A binder at this site had to cover exposed hydrophobic side chains on a helix and nearby loops while also accommodating the acids, amides and backbone groups among them. Burying nonpolar surface is generally favorable, but a polar group stripped of water needs a new partner. The target was an integrase family protein from Gammaproteobacteria, possibly a single domain of it, and the binder was a nanobody (VHH).

Target sequence: MAKSAYPTGVENHGGTLRIWFIYKGSRVRESLGVPDTPKNRKVAGELRASVCFSIKTGSFNYAAQFPDSPNLKRFGMESKEITVLELAE

Starting nanobody: EVQLVESGGGLVQAGGSLRLSCAASGFTSSDYSMGWYRQAPGKQRVVVASISRRGKTNYPDSVKGRFTISRDNAKNTVYLQMNSLKPEDTAVYYCAKGFGNIPDFLHWGQGTQVTVSS

The two are predicted to dock like this:
Amino acid sequence: MAKSAYPTGVENHGGTLRIWFIYKGSRVRESLGVPDTPKNRKVAGELRASVCFSIKTGSFNYAAQFPDSPNLKRFGMESKEITVLELAE
Amino acid sequence: EVQLVESGGGLVQAGGSLRLSCAASGFTSSDYSMGWYRQAPGKQRVVVASISRRGKTNYPDSVKGRFTISRDNAKNTVYLQMNSLKPEDTAVYYCAKGFGNIPDFLHWGQGTQVTVSS
């Protein structure tokens, strides 16, 4: 019986989980920052499926989903940061 | 065990302010995206603020400019400053822990009631 340790598009990279998916015709990768456990693999797989579905339906907001991703610069999606001091009166 | 305990809710008149606190335990909150949901009677739970590991914040248009999420990493605590409150802000507010650095919130506290009277 073949054992599959990882849901589709989920991988271990350096001891933490990473997902990959297709975005604008290219494979992209996003580190999740969680340890590689069976529970976290399942959650990562569900996250990846949700992302892929949102891309397919045109509702995906990359910057909202991956606010710290280096890929935001690559895709021109940088959002403005707001610190607690910016709103002090 | 991961625990999130919200506090700071209450009754306030329209135009007023409240500051909600979320004491986190069982994990280092600075390693995670953190956020606040609210749920009004008869409505779905919606995100009203998120803060990334690197401090990037996001708000829906309905609260932008009025609500501010922040964190104090030394106290392992996340805050929601709510200004210019409106009756439609009446809801139970929940603190939420993201999935690593991803703002998909899979764990939240018991909530704190905010009631804004006209």

All the complexes were modeled, and the binding outcomes are predictions drawn from them, not measurements. Numbering is sequential along each chain rather than by an antibody scheme.

At the start, the binder's CDR3 handled the hydrophobic surface. Its Phe99 lay against target Val34, Asn40, Val43 and Ala44, its Ile102 against Leu32, Leu47 and Phe66, its Pro103 against Gln65 and Pro67, and its Leu106 against Val43. From CDR2, Ser52, Arg54 and Lys56 held the target loop at Pro67 and Asp68. Each round was built on and compared with the parent, meaning the best design up to that point.

Round 1 combined p.Phe99Tyr and p.Asn101Trp, and predicted binding stayed about the same, so neither was kept. Tyr99 gave up the phenylalanine's packing and only grazed target Leu32, while Trp101, like the asparagine before it, made just glancing contacts. The contacts did not explain why the lost packing cost so little.

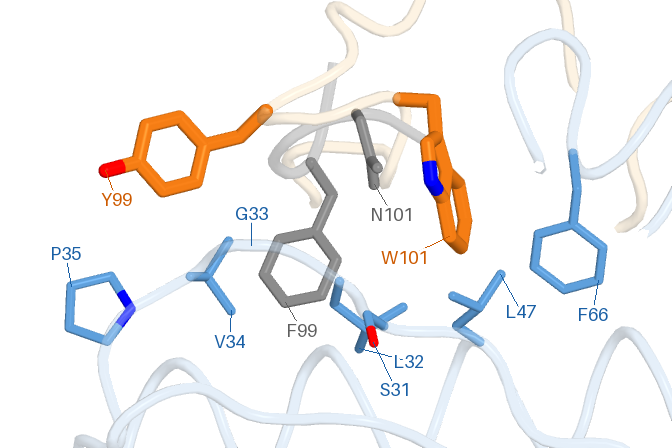
The swaps p.Phe99Tyr and p.Asn101Trp, with old side chains in gray, new ones in orange, and target residues including Leu32, Val34 and Phe66 in blue. The close-ups each come from a single predicted structure, whose polar contacts are dashed; the text goes by what most predictions agree on, which may be fewer bonds.

Round 2 made p.Asp104Tyr, which was predicted to bind better. The aspartate in CDR3 had merely brushed target Leu47 and Gln65, whereas the tyrosine settled against Val43 and Leu47 on the target helix, with a shift in pose. Replacing a charge beside these aliphatic side chains with a neutral group able to cover them probably helped. This became the parent.

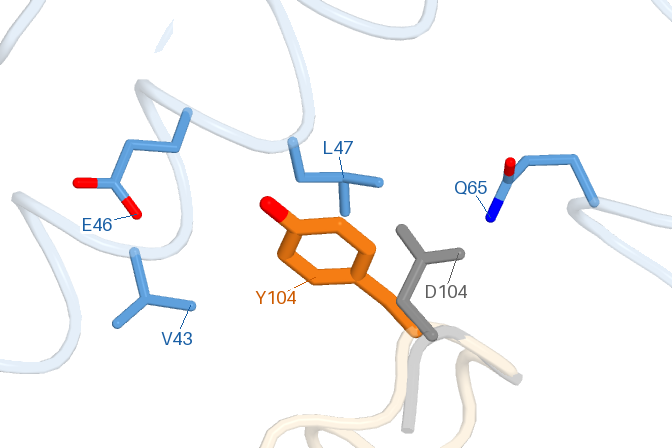
The p.Asp104Tyr swap beside target Val43, Glu46, Leu47 and Gln65.

With p.Arg54His and p.Leu106His, round 3 was predicted to bind worse. His54 still contacted target Asp68, though another hydrogen bond replaced the one from Arg54's backbone. His106 stayed on target Val43 and bonded to Glu46, which binder Tyr104 now also reached. New hydrogen bonds may not repay the cost of desolvation, but neither swap could be blamed individually.

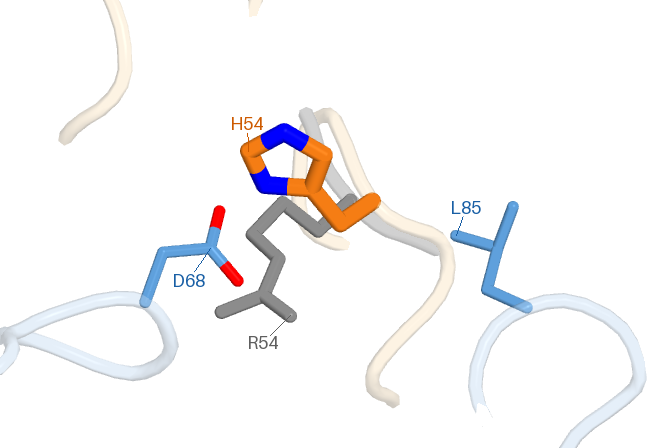
The p.Arg54His swap with target Asp68 and Leu85.

Round 4 tried p.Phe99Ile, and predicted binding was far worse. In the parent, the ring spanned target Leu32, Val34, Asn40, Val43 and Ala44; isoleucine reached only Val34. The nanobody repositioned, losing CDR2 bonds to target Asp68 and bringing its framework residues Tyr37, Gln44 and Arg45 into contact. A short, branched side chain apparently could not bridge loop and helix as the flat ring had.

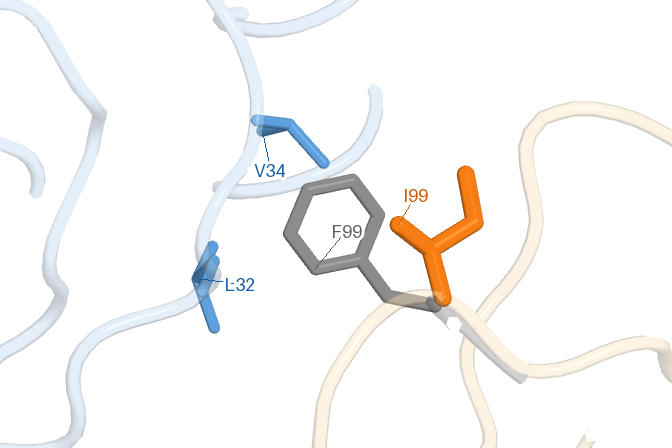
The p.Phe99Ile swap near target Leu32 and Val34, with the old binder overlaid on the new pose.

In round 5, p.Gly100Gln gave a design predicted to bind worse. The glycine had skimmed target Leu32, Gly33 and Val34, but the glutamine found no lasting partner. Again the pose moved, and binder Ser52 and Arg54 lost their bonds to target Asp68. This turn of CDR3 may have depended on glycine's small size or backbone freedom.

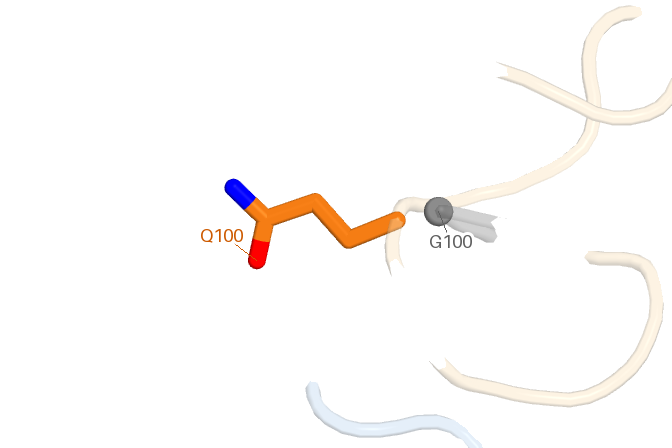
The p.Gly100Gln swap, with the old binder overlaid on the new pose and no target residue near enough to draw.

Round 6 tested p.Ser52Asn, and the prediction was for worse binding. Asparagine still hydrogen-bonded to target Asp68 but no longer rested on Pro67. As the pose shifted, binder Arg54 lost its backbone bond to Asp68 and binder Ile102 left target Leu47. The serine's compact fit seemed to matter along with its ability to donate a hydrogen bond.

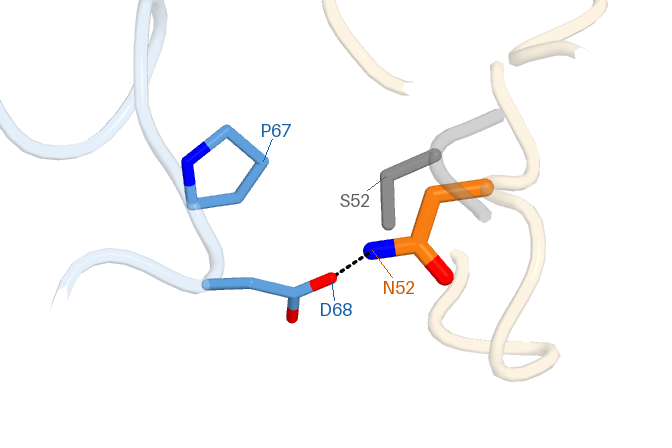
The p.Ser52Asn swap next to target Pro67 and Asp68.

The swap in round 7, p.Ile102Met, was predicted to bind worse. Methionine retained the isoleucine's contacts with target Leu32 and Phe66 but not Leu47. That loss need not have been the whole cause, since a flexible, unbranched chain also tends to cost more to order than a beta-branched one.

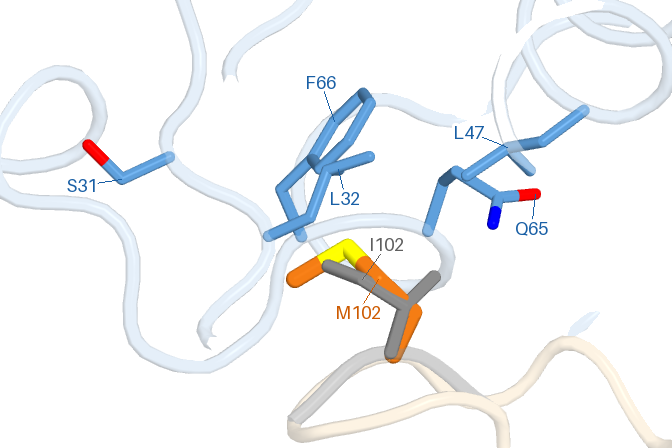
The p.Ile102Met swap among target Leu32, Leu47, Gln65 and Phe66.

Round 8 introduced p.Phe99Met, which worsened predicted binding. The ring's broad packing dwindled to light touches on target Leu32 and Val34. The nanobody moved, gaining contacts through its Ser33, Tyr37 and Gln44 while its Arg54 left target Asp68. As with isoleucine, hydrophobicity alone appeared insufficient here.

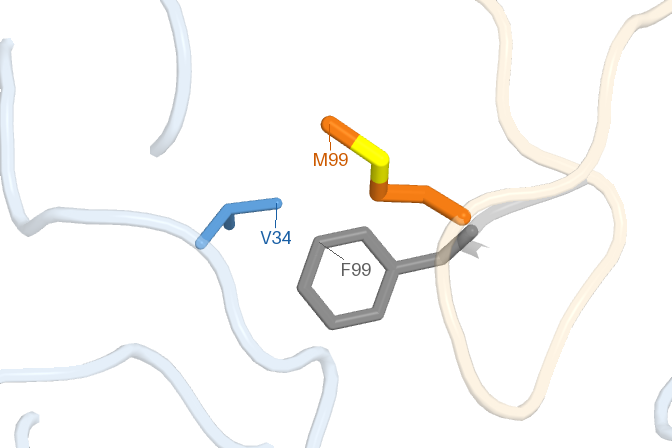
The p.Phe99Met swap near target Val34, with the old binder superimposed on the new pose.

Round 9 paired p.Ile102Gly with p.Tyr104Leu and was predicted to bind worse. Glycine gave up the packing on target Leu32, Leu47 and Phe66, and Leu104 left the target helix, bonding to Gln65 through its backbone instead. The pose changed and CDR2 bonds to target Asp68 broke. Reduced hydrophobic coverage was a plausible cause, though the swaps could not be separated.

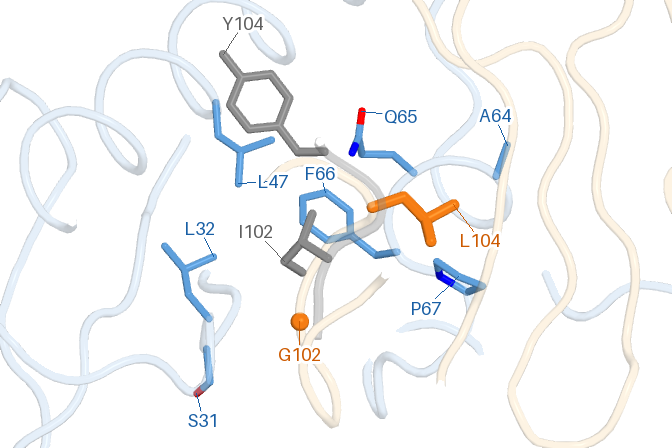
The swaps p.Ile102Gly and p.Tyr104Leu around target Leu32, Leu47, Gln65 and Phe66.

For p.Asn101Gly and p.Tyr104Asn in round 10, predicted binding was essentially unchanged, and the parent stayed. Gly101 lost its packing on target Leu32 but preserved the backbone-to-backbone bond, which needs no side chain. Asn104 exchanged the helix contacts for a hydrogen bond to target Gln65. An aromatic residue at 104 was thus dispensable in this pairing, although one swap might have offset the other.

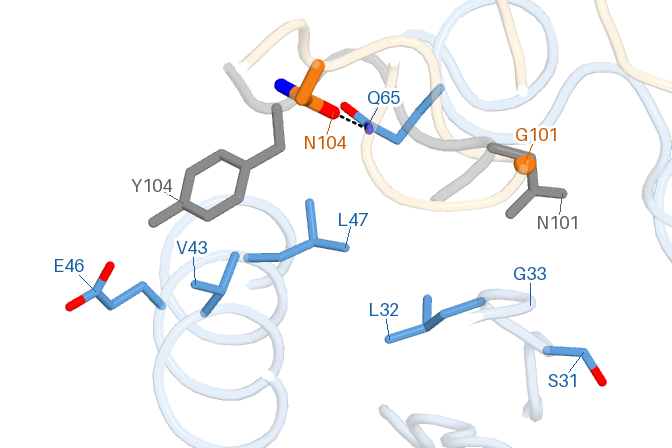
The swaps p.Asn101Gly and p.Tyr104Asn with target Leu32, Val43, Leu47 and Gln65.

Round 11 brought p.Ser52Arg and p.Asn101Ser, a combination predicted to bind worse. Ser101 kept the backbone bond to target Leu32 without the packing. Arg52 formed a salt bridge with target Asp68, but the pose shifted and binder Arg54 and Lys56 lost their bonds to that loop. An attractive charge pair may have been outweighed by the disruption around it.

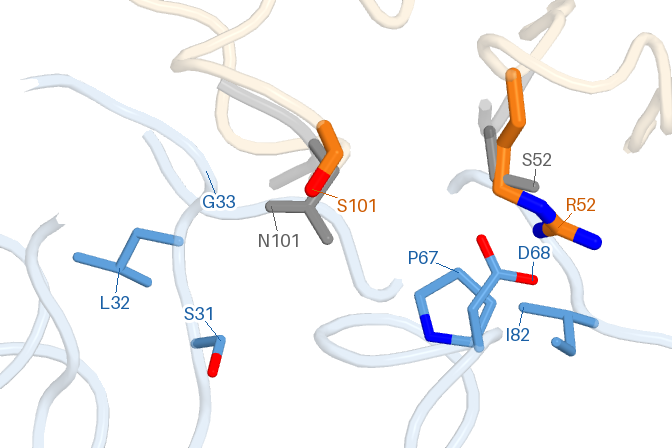
The swaps p.Ser52Arg and p.Asn101Ser with target Ser31, Leu32, Pro67 and Asp68.

Round 12 joined p.Ile102Thr to p.Pro103Ala, and the result was predicted to bind better. Thr102 held only target Phe66, dropping Leu32 and Leu47. Ala103 left target Pro67 but stayed against Gln65 and now hydrogen-bonded to it through the backbone. Proline lacks an amide hydrogen, so freeing that backbone was a reasonable explanation, although neither swap was tested alone. Binder Tyr104 also gained target Glu46, while binder Arg54 lost its backbone bond to Asp68. Both swaps were carried forward.

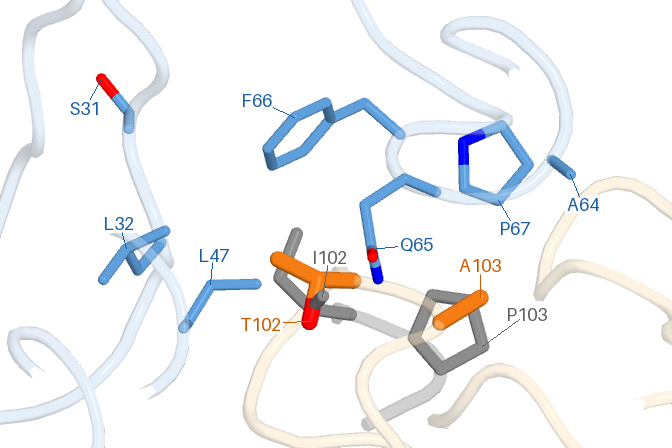
The swaps p.Ile102Thr and p.Pro103Ala near target Leu32, Leu47, Gln65, Phe66 and Pro67.

After p.Ser52Gln and p.Phe99Leu in round 13, predicted binding was far worse. The parent had used these positions to hold the target's Pro67 and Asp68 and its patch around Val34 and Val43. The variant could not be placed reliably, so there were no new contacts to interpret.

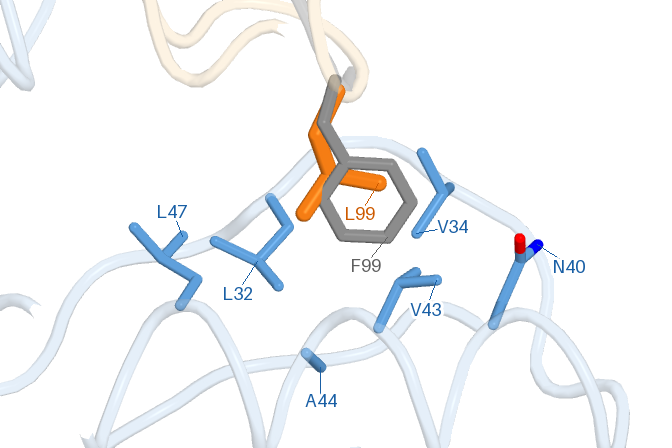
The p.Phe99Leu swap with target Leu32, Val34, Asn40, Val43 and Ala44.

Round 14 made p.Tyr104Ser, which was predicted to bind far worse. Serine stayed on target Leu47 and bonded to Gln65, but lost Val43 and Glu46. The pose moved, and binder Ala103 lost a backbone bond to Gln65. Since asparagine had been tolerated in an earlier pairing, the damage may have reflected this disturbed neighbor as well as the missing ring.

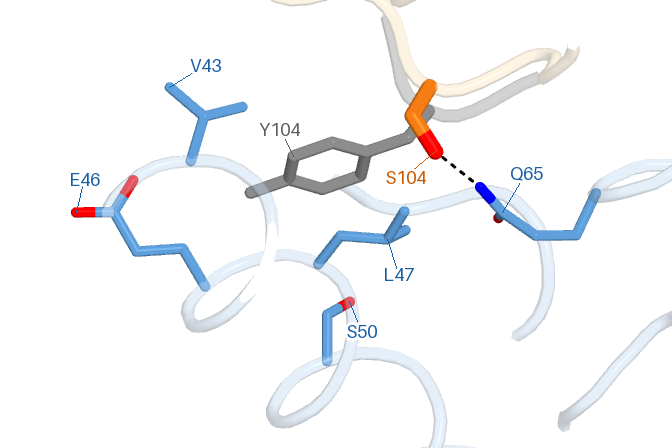
The p.Tyr104Ser swap beside target Val43, Glu46, Leu47, Ser50 and Gln65.

In round 15, p.Ser33Thr and p.Thr57Ser together were predicted to bind better. Binder position 33, in CDR1, only grazed target Pro67 before and after, and position 57, in CDR2, had no stable contact either way. Elsewhere, the backbones of binder Arg53 and Arg54 gained bonds to target Asp68, and binder Thr102 reached Leu47. Direct contacts did not explain the gain, which may have come from subtly repositioned loops. Both swaps entered the parent.

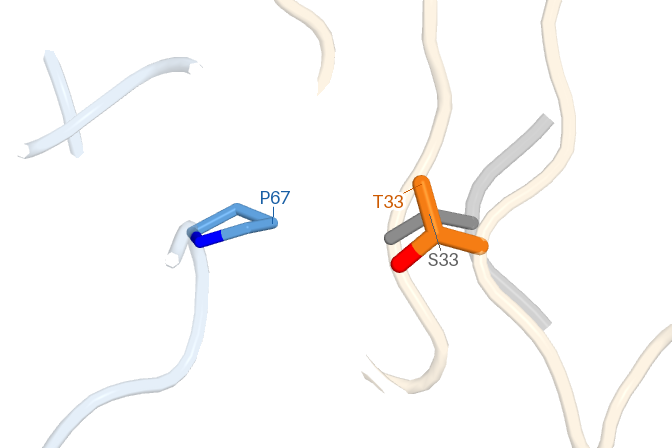
The p.Ser33Thr swap near target Pro67.

Round 16 combined p.Ser52Ala and p.Phe99Tyr, with worse predicted binding. Alanine kept target Pro67 but had no hydroxyl for Asp68. Binder Arg53 and Arg54 lost their backbone bonds to that acid, though Arg53 gained a salt bridge. Tyr99 bonded to the backbone of target Asn40 but lost Leu32 and Ala44. Because Tyr99 had appeared in a neutral pair earlier, the missing serine hydroxyl was a tempting but unproven culprit.

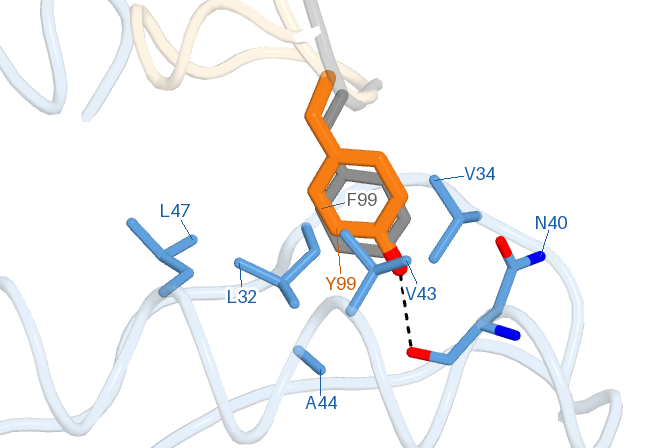
The p.Phe99Tyr swap among target Leu32, Val34, Asn40, Val43 and Ala44.

The design in round 17 carried p.Ser52Arg and p.Thr102Ile and was predicted to bind far worse. In the parent, Ser52 had bonded to target Asp68 and Thr102 had nestled among target Leu32, Leu47 and Phe66. No trustworthy pose emerged for the variant, so crowding by arginine remained only a guess.

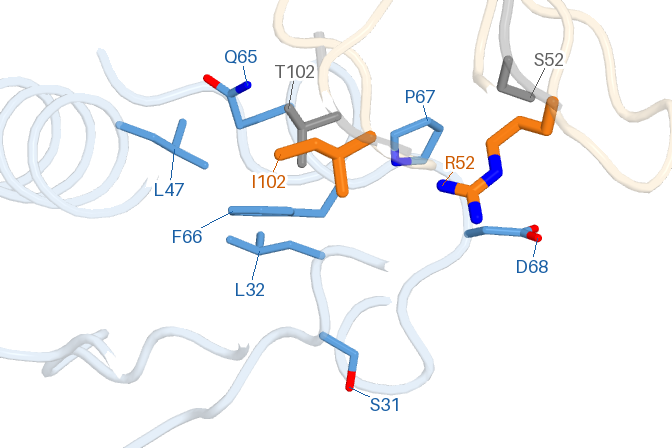
The swaps p.Ser52Arg and p.Thr102Ile with target Leu32, Leu47, Phe66, Pro67 and Asp68.

Round 18 tried p.Tyr104Trp, and binding was predicted to be worse. The indole kept target Glu46 and Leu47 but traded Val43 for Ser50, farther along the helix. The larger ring apparently fitted less well, leaving a hydrophobic partner for a polar one.

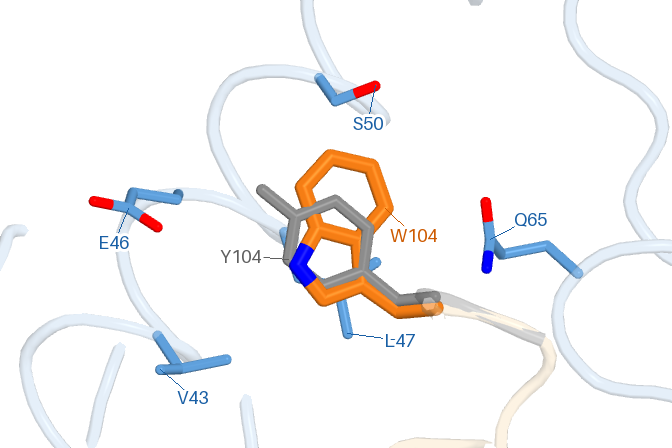
The p.Tyr104Trp swap alongside target Val43, Glu46, Leu47 and Ser50.

With p.Leu106Tyr, round 19 was predicted to bind worse. Both side chains lay against target Val43, so the bigger residue added no partner, and the contacts offered no clear reason for the decline.

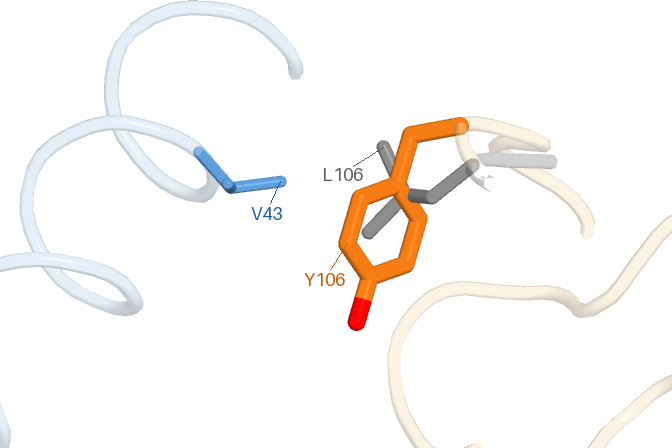
The p.Leu106Tyr swap next to target Val43.

The best design overall came from round 15 and was predicted to bind far better than the starting nanobody, with a confidently modeled interface. It carried p.Ser33Thr, p.Thr57Ser, p.Ile102Thr, p.Pro103Ala and p.Asp104Tyr.

Final nanobody: EVQLVESGGGLVQAGGSLRLSCAASGFTSSDYTMGWYRQAPGKQRVVVASISRRGKSNYPDSVKGRFTISRDNAKNTVYLQMNSLKPEDTAVYYCAKGFGNTAYFLHWGQGTQVTVSS

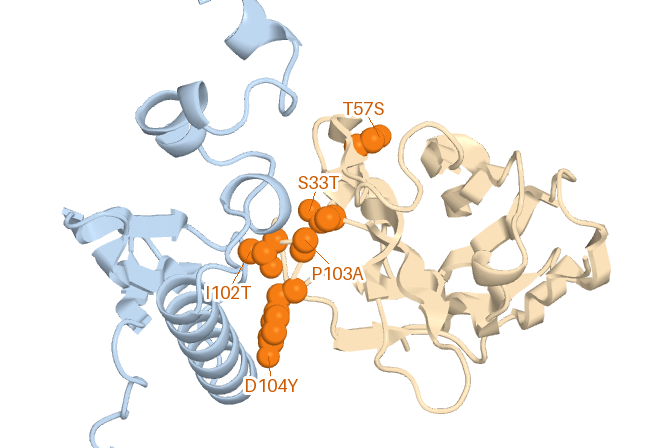
The whole final complex, with the target in pale blue, the binder in pale orange, and side chains that differ from the start as orange spheres.

The predictions favored a CDR3 that covered the hydrophobic surface with closely fitting shapes. Binder Phe99 spanned the target from Leu32 and Val34 to Asn40, Val43 and Ala44, and no replacement reproduced that packing. Tyrosine was the preferred residue at binder 104, lying over target Val43, Glu46 and Leu47, although asparagine held level in one pairing. Leucine suited binder 106, against target Val43, and glycine suited 100. Binder Thr102 and Ala103 were favored as a pair, combining a compact branched side chain among target Leu32, Leu47 and Phe66 with a backbone free to bond to Gln65. Binder 101 seemed more permissive, plausibly because its bond to target Leu32 came from the backbone.

At the polar edge, the predictions favored a small hydrogen-bond donor, Ser52, holding target Asp68 together with the backbones of binder Arg53 and Arg54, perhaps with indirect support from the binder's Thr33 and Ser57. Every design that replaced Ser52 was predicted to bind worse. The models also argued against aliphatic residues at binder 99, methionine at 102, aspartate, serine or tryptophan at 104, and tyrosine at 106, and against counting on a new salt bridge or hydrogen bond when it displaced the contacts around it.